Client: What is the target, and where is the site?

Consultant: It is a BclA C-terminal domain-containing protein from Bacillota. The site is a face of beta strands, bordered by loops and the N-terminus.

Client: Here is the target sequence: MTNALSALNISAATVSVTSDGTNIPLPVQPYINGFTANASNTQFTVNQTGTYFISYVIKMTSGLPMSSRVTRNDTPILNSISTSSTSSNEYSVSFMQSLTAGDVLSLQIYGVNGTVTLQSGTGASLNIVRIA

And the starting design, a 63-residue minibinder: DIKMEKDIKEIEKISIKELKKAYKEEGESDKDVKEMVKMIKKQFKEFLKVLKKIQKKKKKKKQ

Co-folded model of the target and the binder:
């Protein structure tokens, strides 16, 4: 089977957002092949070089004027960025990205200082599939 | 490629099965389980859609 990650947060977790970025913990991982999660489930190391299709959804109980992204080795992936200028409570992006073995990925929210609560059951999902 | 499409569908099936088990153990509502399944299916549908576009481009170039 191809390399893939399905990682979620299904609880109503409270997340402290900072301007520099806060990694969302994704502790529920119903499928993981070719990725290694860190102890806090906030970082996922890519084990194989390839081309990946990445999709994430973040839903919160209330919105802040903030942004979402995926980072690679602490550097933002530009095609992953979604920005709300108002109080949007949902962020959804799908994109393709070439990754190298050893790259570390994180799902982040950033751009404000505050606290948000993930929507119970559907608050965060990160799905990645290697396509080449 | 039929193999890649099959792998993606199988990964979707495994992911949904394991998520339903996690929700059952946590005692989550049926509504939350249905919404999560819908979200995962939508994301996997996008994976297959992009894969099919890539495969069509390759076939047209060969023809």
């Amino acid at each position: 089977m191809t390399n893939a990650l399905s990682a979620l947060n299904i609880s109503a977790a409270t997340v402290s957002v900072t301007s520099d970025g806060t990694n969302i913990p994704l502790p529920v991982q119903p499928y993981i092949n070719g990725f290694t999660a860190n102890a806090s489930n906030t970082q996922f190391t890519v084990n194989q070089t390839g081309t990946y299709f990445i999709s994430y959804v973040i839903k919160m109980t209330s919105g802040l004027p903030m942004s979402s992204r995926v980072t690679r080795n602490d550097t933002p992936i530009l095609n992953s960025i979604s920005t709300s200028s108002t109080s949007s409570n949902e962020y959804s992006v799908s994109f393709m990205q070439s990754l190298t073995a050893g790259d570390v990925l994180s799902l982040q929210i950033y751009g404000v200082n505050g606290t948000v609560t993930l929507q119970s059951g559907t608050g965060a999902s990160l799905n990645i599939v290697r396509i080449a | 490629d039929i193999k890649m499409e099959k792998d993606i569908k199988e990964i979707e099936k495994i992911s949904i099965k394991e998520l339903k088990k996690a929700y059952k153990e946590e005692g989550e509502s049926d509504k939350d389980v249905k919404e999560m399944v819908k979200m995962i299916k939508k994301q996997f549908k996008e994976f297959l859609k992009v894969l099919k576009k890539i495969q069509k481009k390759k076939k047209k170039k060969k023809q």

Consultant: That binder lays two helices across the site. All structures and effects on binding here are computed, not measured.

Client: What does E10G+M39L+Q43L+V50Q do?

Consultant: Predicted affinity decreases sharply, and no reliable bound structure emerges. In the starting design, helix 2's Gln43 hydrogen-bonds to the target's Ser55, Ser125 and Asn127, which a leucine side chain cannot do. That is a plausible cause, though the substitutions aren't separated.

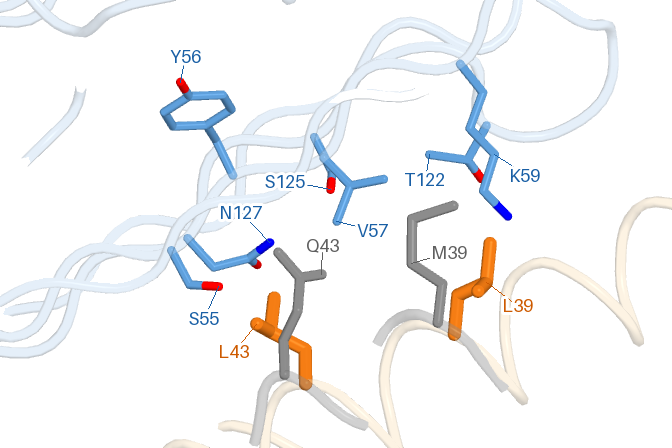
Q43L and M39L near target Ser55, Val57, Ser125 and Asn127, with old side chains gray, new ones orange and target residues blue. The close-ups each come from a single predicted structure, whose polar contacts are dashed; a bond that most other predictions lack is treated as absent in the text.

Client: And D7S+M39L+E46A+I54V?

Consultant: It is predicted to be very damaging, again without a dependable pose. Both candidates replace binder Met39, which lies against target Val57, Lys59 and Thr122. Leucine may fit poorly there, but it is never tried alone.

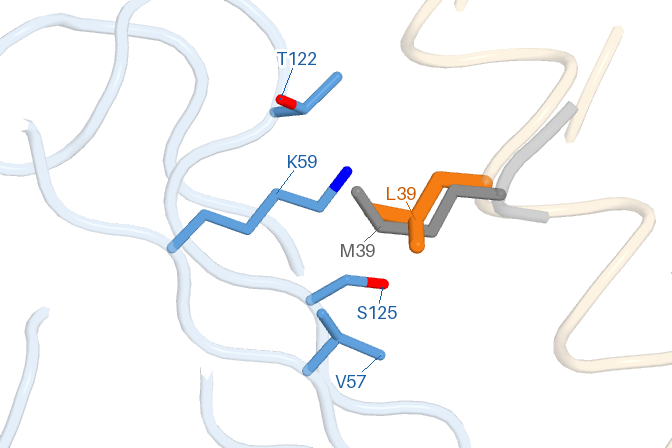
M39L beside target Val57, Lys59, Thr122 and Ser125.

Client: What about E46S alone?

Consultant: Predicted affinity is essentially unchanged. Binder Glu46 hydrogen-bonds to target Ser94, while the shorter serine only grazes target Phe53, so that bond seems dispensable. The starting design remains the current lead.

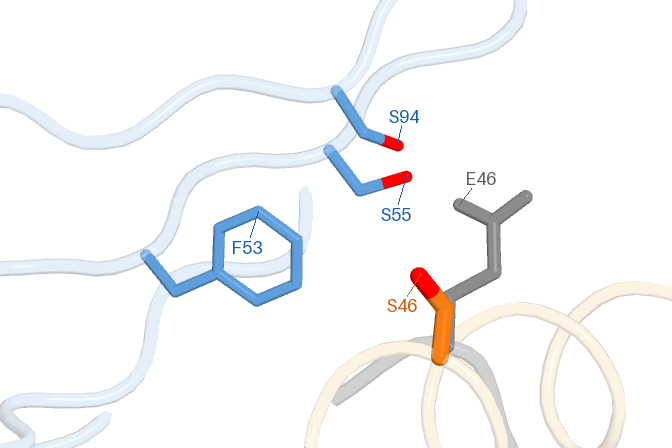
E46S with target Phe53, Ser55 and Ser94.

Client: How does S15I fare?

Consultant: Predicted affinity increases, making this the current lead. On helix 1, Ser15 rests against target Pro30; isoleucine reaches target Ser6 and Tyr31, probably burying more surface with its branched hydrocarbon. Binder Met36 and Phe44 also gain contacts, while Asp7 and Ile8 loosen theirs.

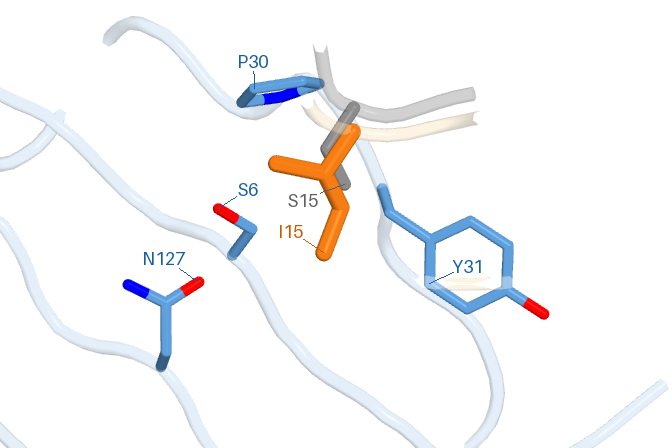
S15I among target Ser6, Pro30 and Tyr31.

Client: And I8V?

Consultant: It is predicted to be tolerated, without gain, so it isn't kept. Binder Ile8 only brushes target Val129 in the current lead, so little is lost when the shorter valine falls out of contact.

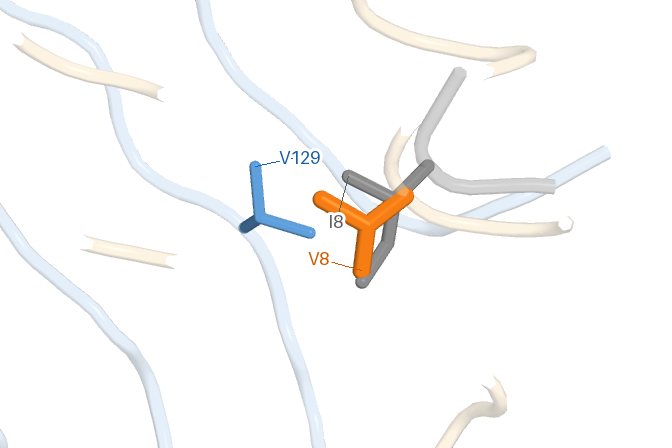
I8V near target Val129.

Client: What happens with D7Y+E46A+F47M+V50N?

Consultant: It scores level with the current lead, which stays. The new Tyr7 hydrogen-bonds to the backbone of target Met1 and Arg130. Meanwhile, binder position 47 gives up target Ile54 and Ser55, and position 50 gives up target Met96. Gains and losses may cancel.

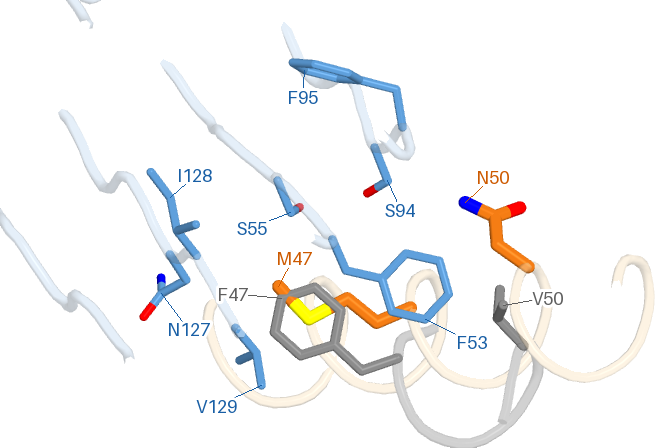
F47M and V50N near target Phe53, Ser55, Asn127 and Val129.

Client: And F47L?

Consultant: This is predicted to be advantageous and is carried forward. Leucine on helix 2 keeps the target's hydrophobic Phe53 and Val129, shedding the ring's contacts with target Ile54, Ser55 and Asn127. Helix 1 gains contact with target Met1 and Val129, suggesting that the smaller side chain lets the binder settle better.

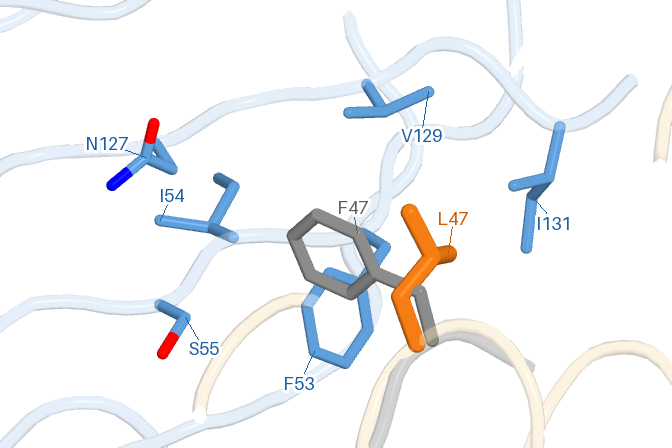
F47L with target Phe53, Ser55, Asn127 and Val129.

Client: What of A22D+E35L+M36L+E46Q?

Consultant: Predicted affinity decreases. Leucine at binder position 35 cannot keep glutamate's salt bridge to target Lys59. Binder Met36 spans target Leu8, Thr122 and Ser125, whereas its replacement holds only Leu8. Either loss could matter.

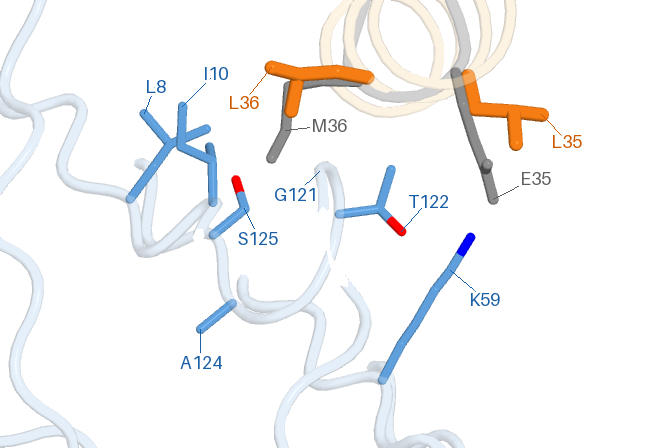
M36L and E35L near target Leu8, Lys59, Thr122 and Ser125.

Client: How about I11F?

Consultant: Predicted affinity decreases steeply, leaving no trustworthy pose. Helix 1's Ile11 nestles among target Met1, Thr2, Ala4 and Tyr31, a space probably too tight for an aromatic ring.

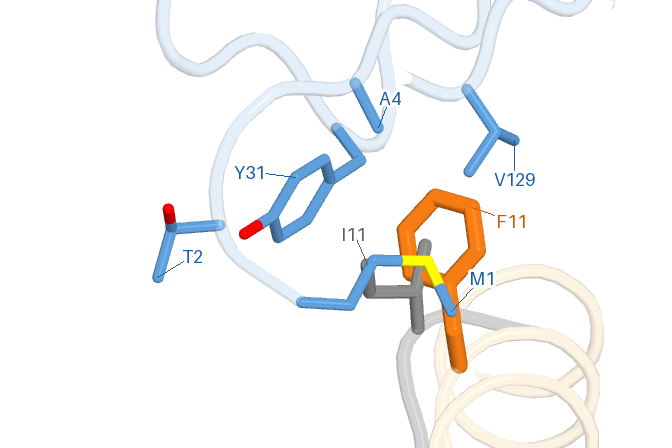
I11F among target Met1, Thr2, Ala4 and Tyr31.

Client: And I15M?

Consultant: It scores far below the current lead, with no convincing complex predicted. Binder Ile15 fits against target Ser6, Pro30 and Tyr31. Methionine is also hydrophobic but longer and unbranched, so shape appears to matter here.

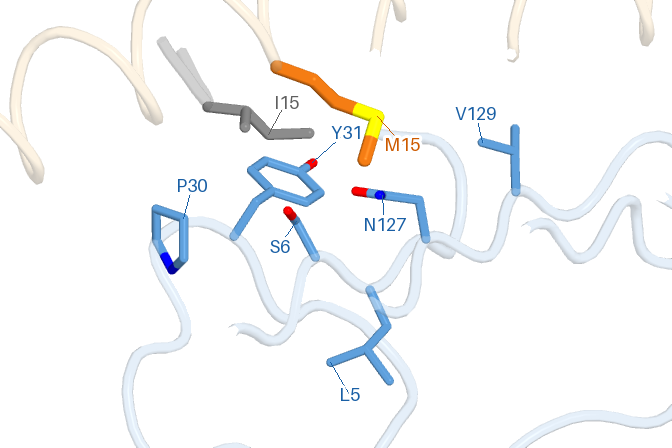
I15M beside target Ser6, Pro30 and Tyr31.

Client: What does D7S+E10D+L47I+V50N give?

Consultant: The combination is predicted to be damaging. The binder's shortened Asp10 no longer reaches target Met1, and its polar Asn50 loses target Met96. Isoleucine at 47 keeps leucine's partners, though it may suit a helix less well. No single cause can be assigned.

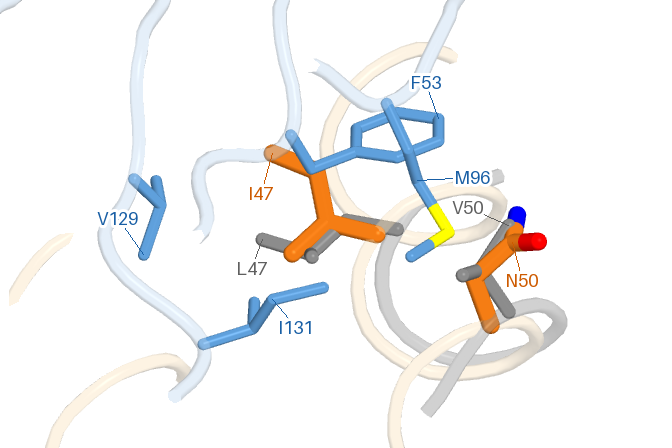
L47I and V50N with target Phe53, Met96 and Val129.

Client: And I14A+L19F+M36F+E46V?

Consultant: Predicted affinity decreases. Binder position 19 trades target Pro30 for Leu8, position 36 loses target Ser125, and helix 1 slips from target Met1 and Val129. The added rings might shift the binder, but neither is isolated.

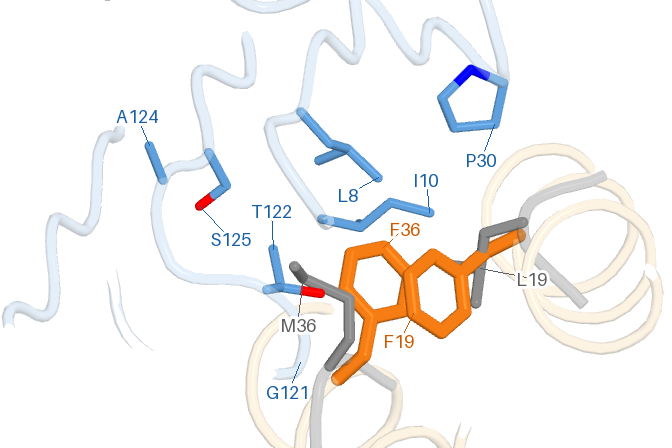
M36F and L19F near target Leu8, Pro30, Thr122 and Ser125.

Client: What about E18A?

Consultant: It scores below the current lead in the predictions. Both glutamate and alanine touch target Pro30 from helix 1, so the contacts don't explain the drop.

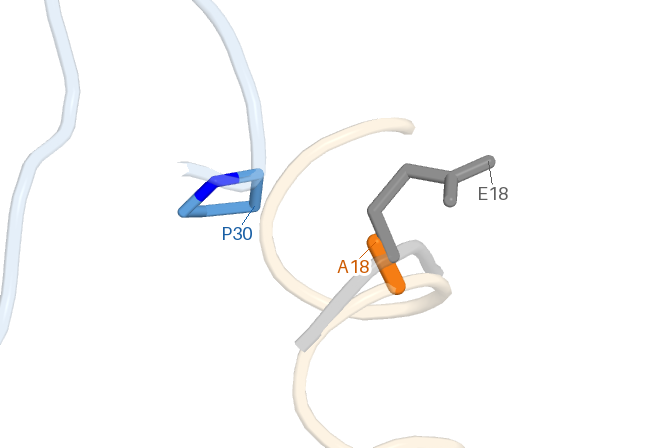
E18A beside target Pro30.

Client: And E18Q+D32N+M36Y+I54Q?

Consultant: A large decrease in affinity is predicted. The binder's position 32 leaves target Gly121, its position 36 loses Ser125, and its Met39 loses Lys59 and Thr122. Helix 2 seems to loosen from the target's Gly121 loop, perhaps because of tyrosine's bulk, though the other substitutions may contribute.

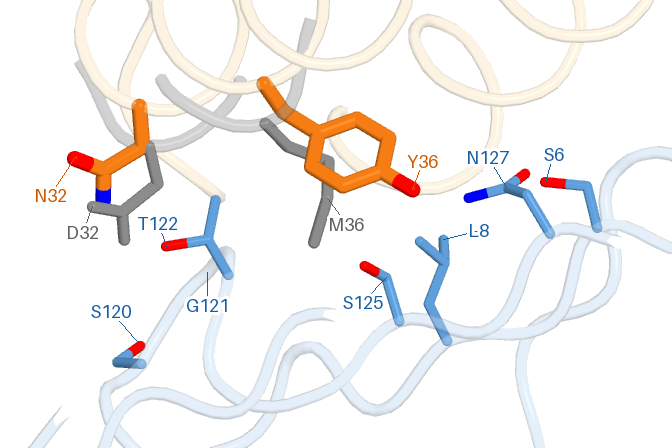
M36Y and D32N near target Leu8, Gly121, Thr122 and Ser125.

Client: How does E46L do?

Consultant: Predicted affinity holds steady, and the current lead stands. Leucine exchanges the hydrogen bond to target Ser94 for packing against target Phe53, while binder Gln43 loses part of its network. As with serine, position 46 looks permissive.

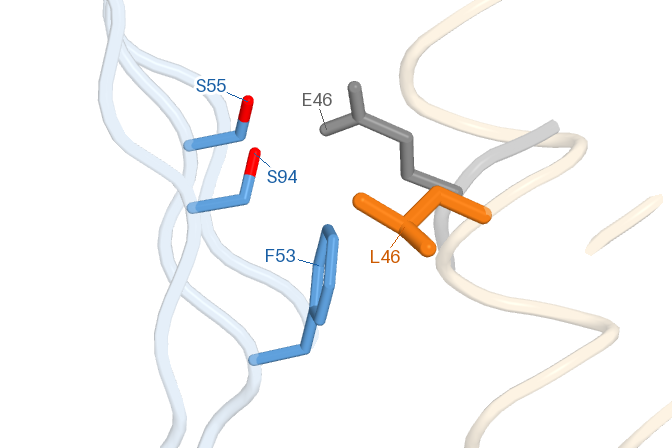
E46L with target Phe53, Ser55 and Ser94.

Client: And I54L?

Consultant: It is predicted to be neutral and isn't adopted. Binder Ile54 merely skims target Met96 and Ile131. Leucine sits more firmly on Met96, but this peripheral contact apparently adds little.

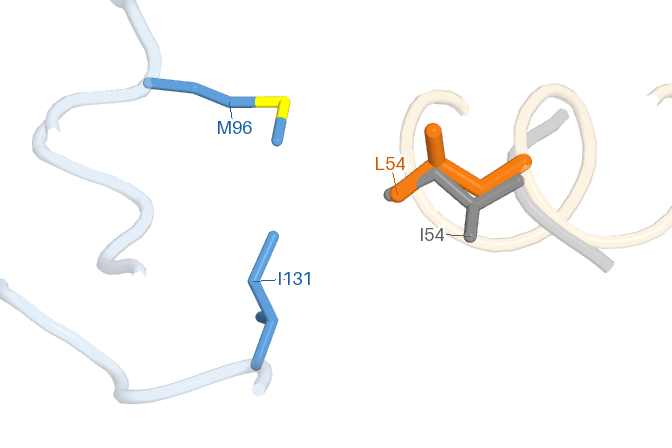
I54L near target Met96 and Ile131.

Client: What about M4L+D7E+Y23F+I40V?

Consultant: The set is predicted to be tolerated, without displacing the current lead. Lacking tyrosine's hydroxyl, binder Phe23 loses the hydrogen bond to target Gly121's backbone but still covers it and target Ile10. The binder's Leu4 and Glu7 engage the target's N-terminus more closely, possibly compensating.

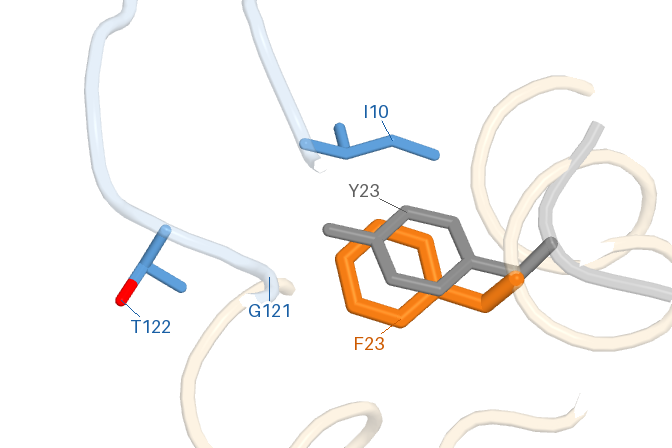
Y23F beside target Ile10, Gly121 and Thr122.

Client: And D1S+M4L+E26K+M39V?

Consultant: Predicted affinity increases, and all the substitutions are kept. Binder Leu4 adds target Thr2 to its contact with Ile131. Lys26 touches target Ile10 as glutamate does, Ser1 stays clear, and Val39 retains only target Val57. Methionine's reach at 39 thus seems unnecessary, but the source of the gain is unresolved.

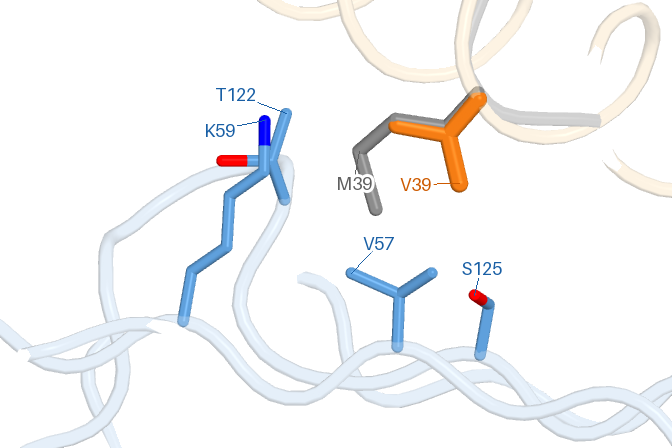
M39V near target Val57, Lys59 and Thr122.

Client: What does E28K+D30K+V33M+F44Y do?

Consultant: It is predicted to be advantageous and becomes the current lead. In the binder's loop, Glu28 hardly meets the target, whereas lysine lies along target Ile10 and hydrogen-bonds to its backbone and to target Ser120. Binder Tyr44 keeps target Asn127 and Val129; Lys30 and Met33 make no lasting contact. Lys28 is the likeliest contributor, though untested alone.

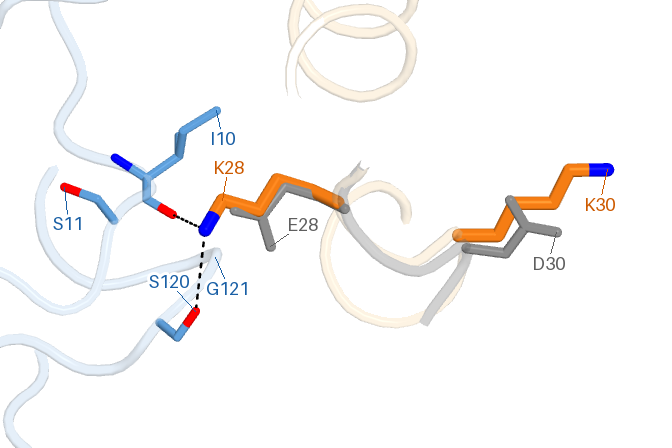
E28K and D30K with target Ile10, Ser11, Ser120 and Gly121.

Client: Which design is best overall?

Consultant: That one, which scores far above the starting design and has a confidently predicted interface. Its sequence is: SIKLEKDIKEIEKIIIKELKKAYKEKGKSKKDMKEMVKVIKKQYKELLKVLKKIQKKKKKKKQ

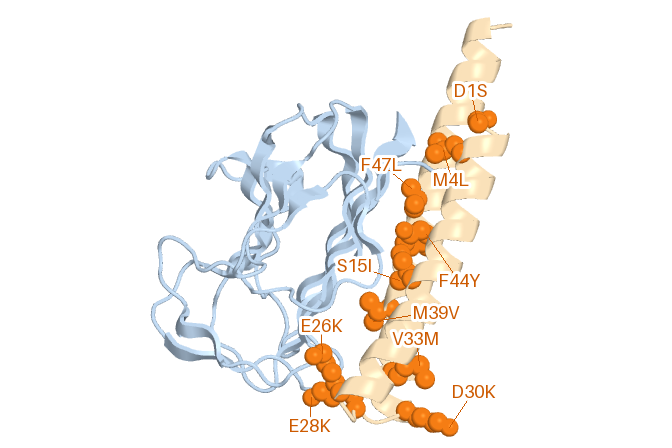
The whole final complex, target pale blue and binder pale orange, with side chains that differ from the start as orange spheres.

Client: So what does this target want from a binder?

Consultant: The predictions favor compact aliphatic side chains on its hydrophobic patches: isoleucine at binder position 11 against target Ala4 and Tyr31, isoleucine at 15 against Ser6, Pro30 and Tyr31, and leucine at 47 against Phe53 and Val129. They also prefer glutamate to alanine at 18.

With less certainty, since the evidence comes from combinations, they favor the binder's Gln43 bonding to target Ser55, Ser125 and Asn127, its Glu35 pairing with target Lys59, its flexible Met36 over target Leu8 and Ser125, and its Lys28 reaching target Ile10 and Ser120. Binder positions 8, 46 and 54 accept the single substitutions tried.

They argue against phenylalanine at binder position 11 and methionine at 15 and, more tentatively, against leucine at 39 or 43 and replacing Met36 with leucine or an aromatic ring.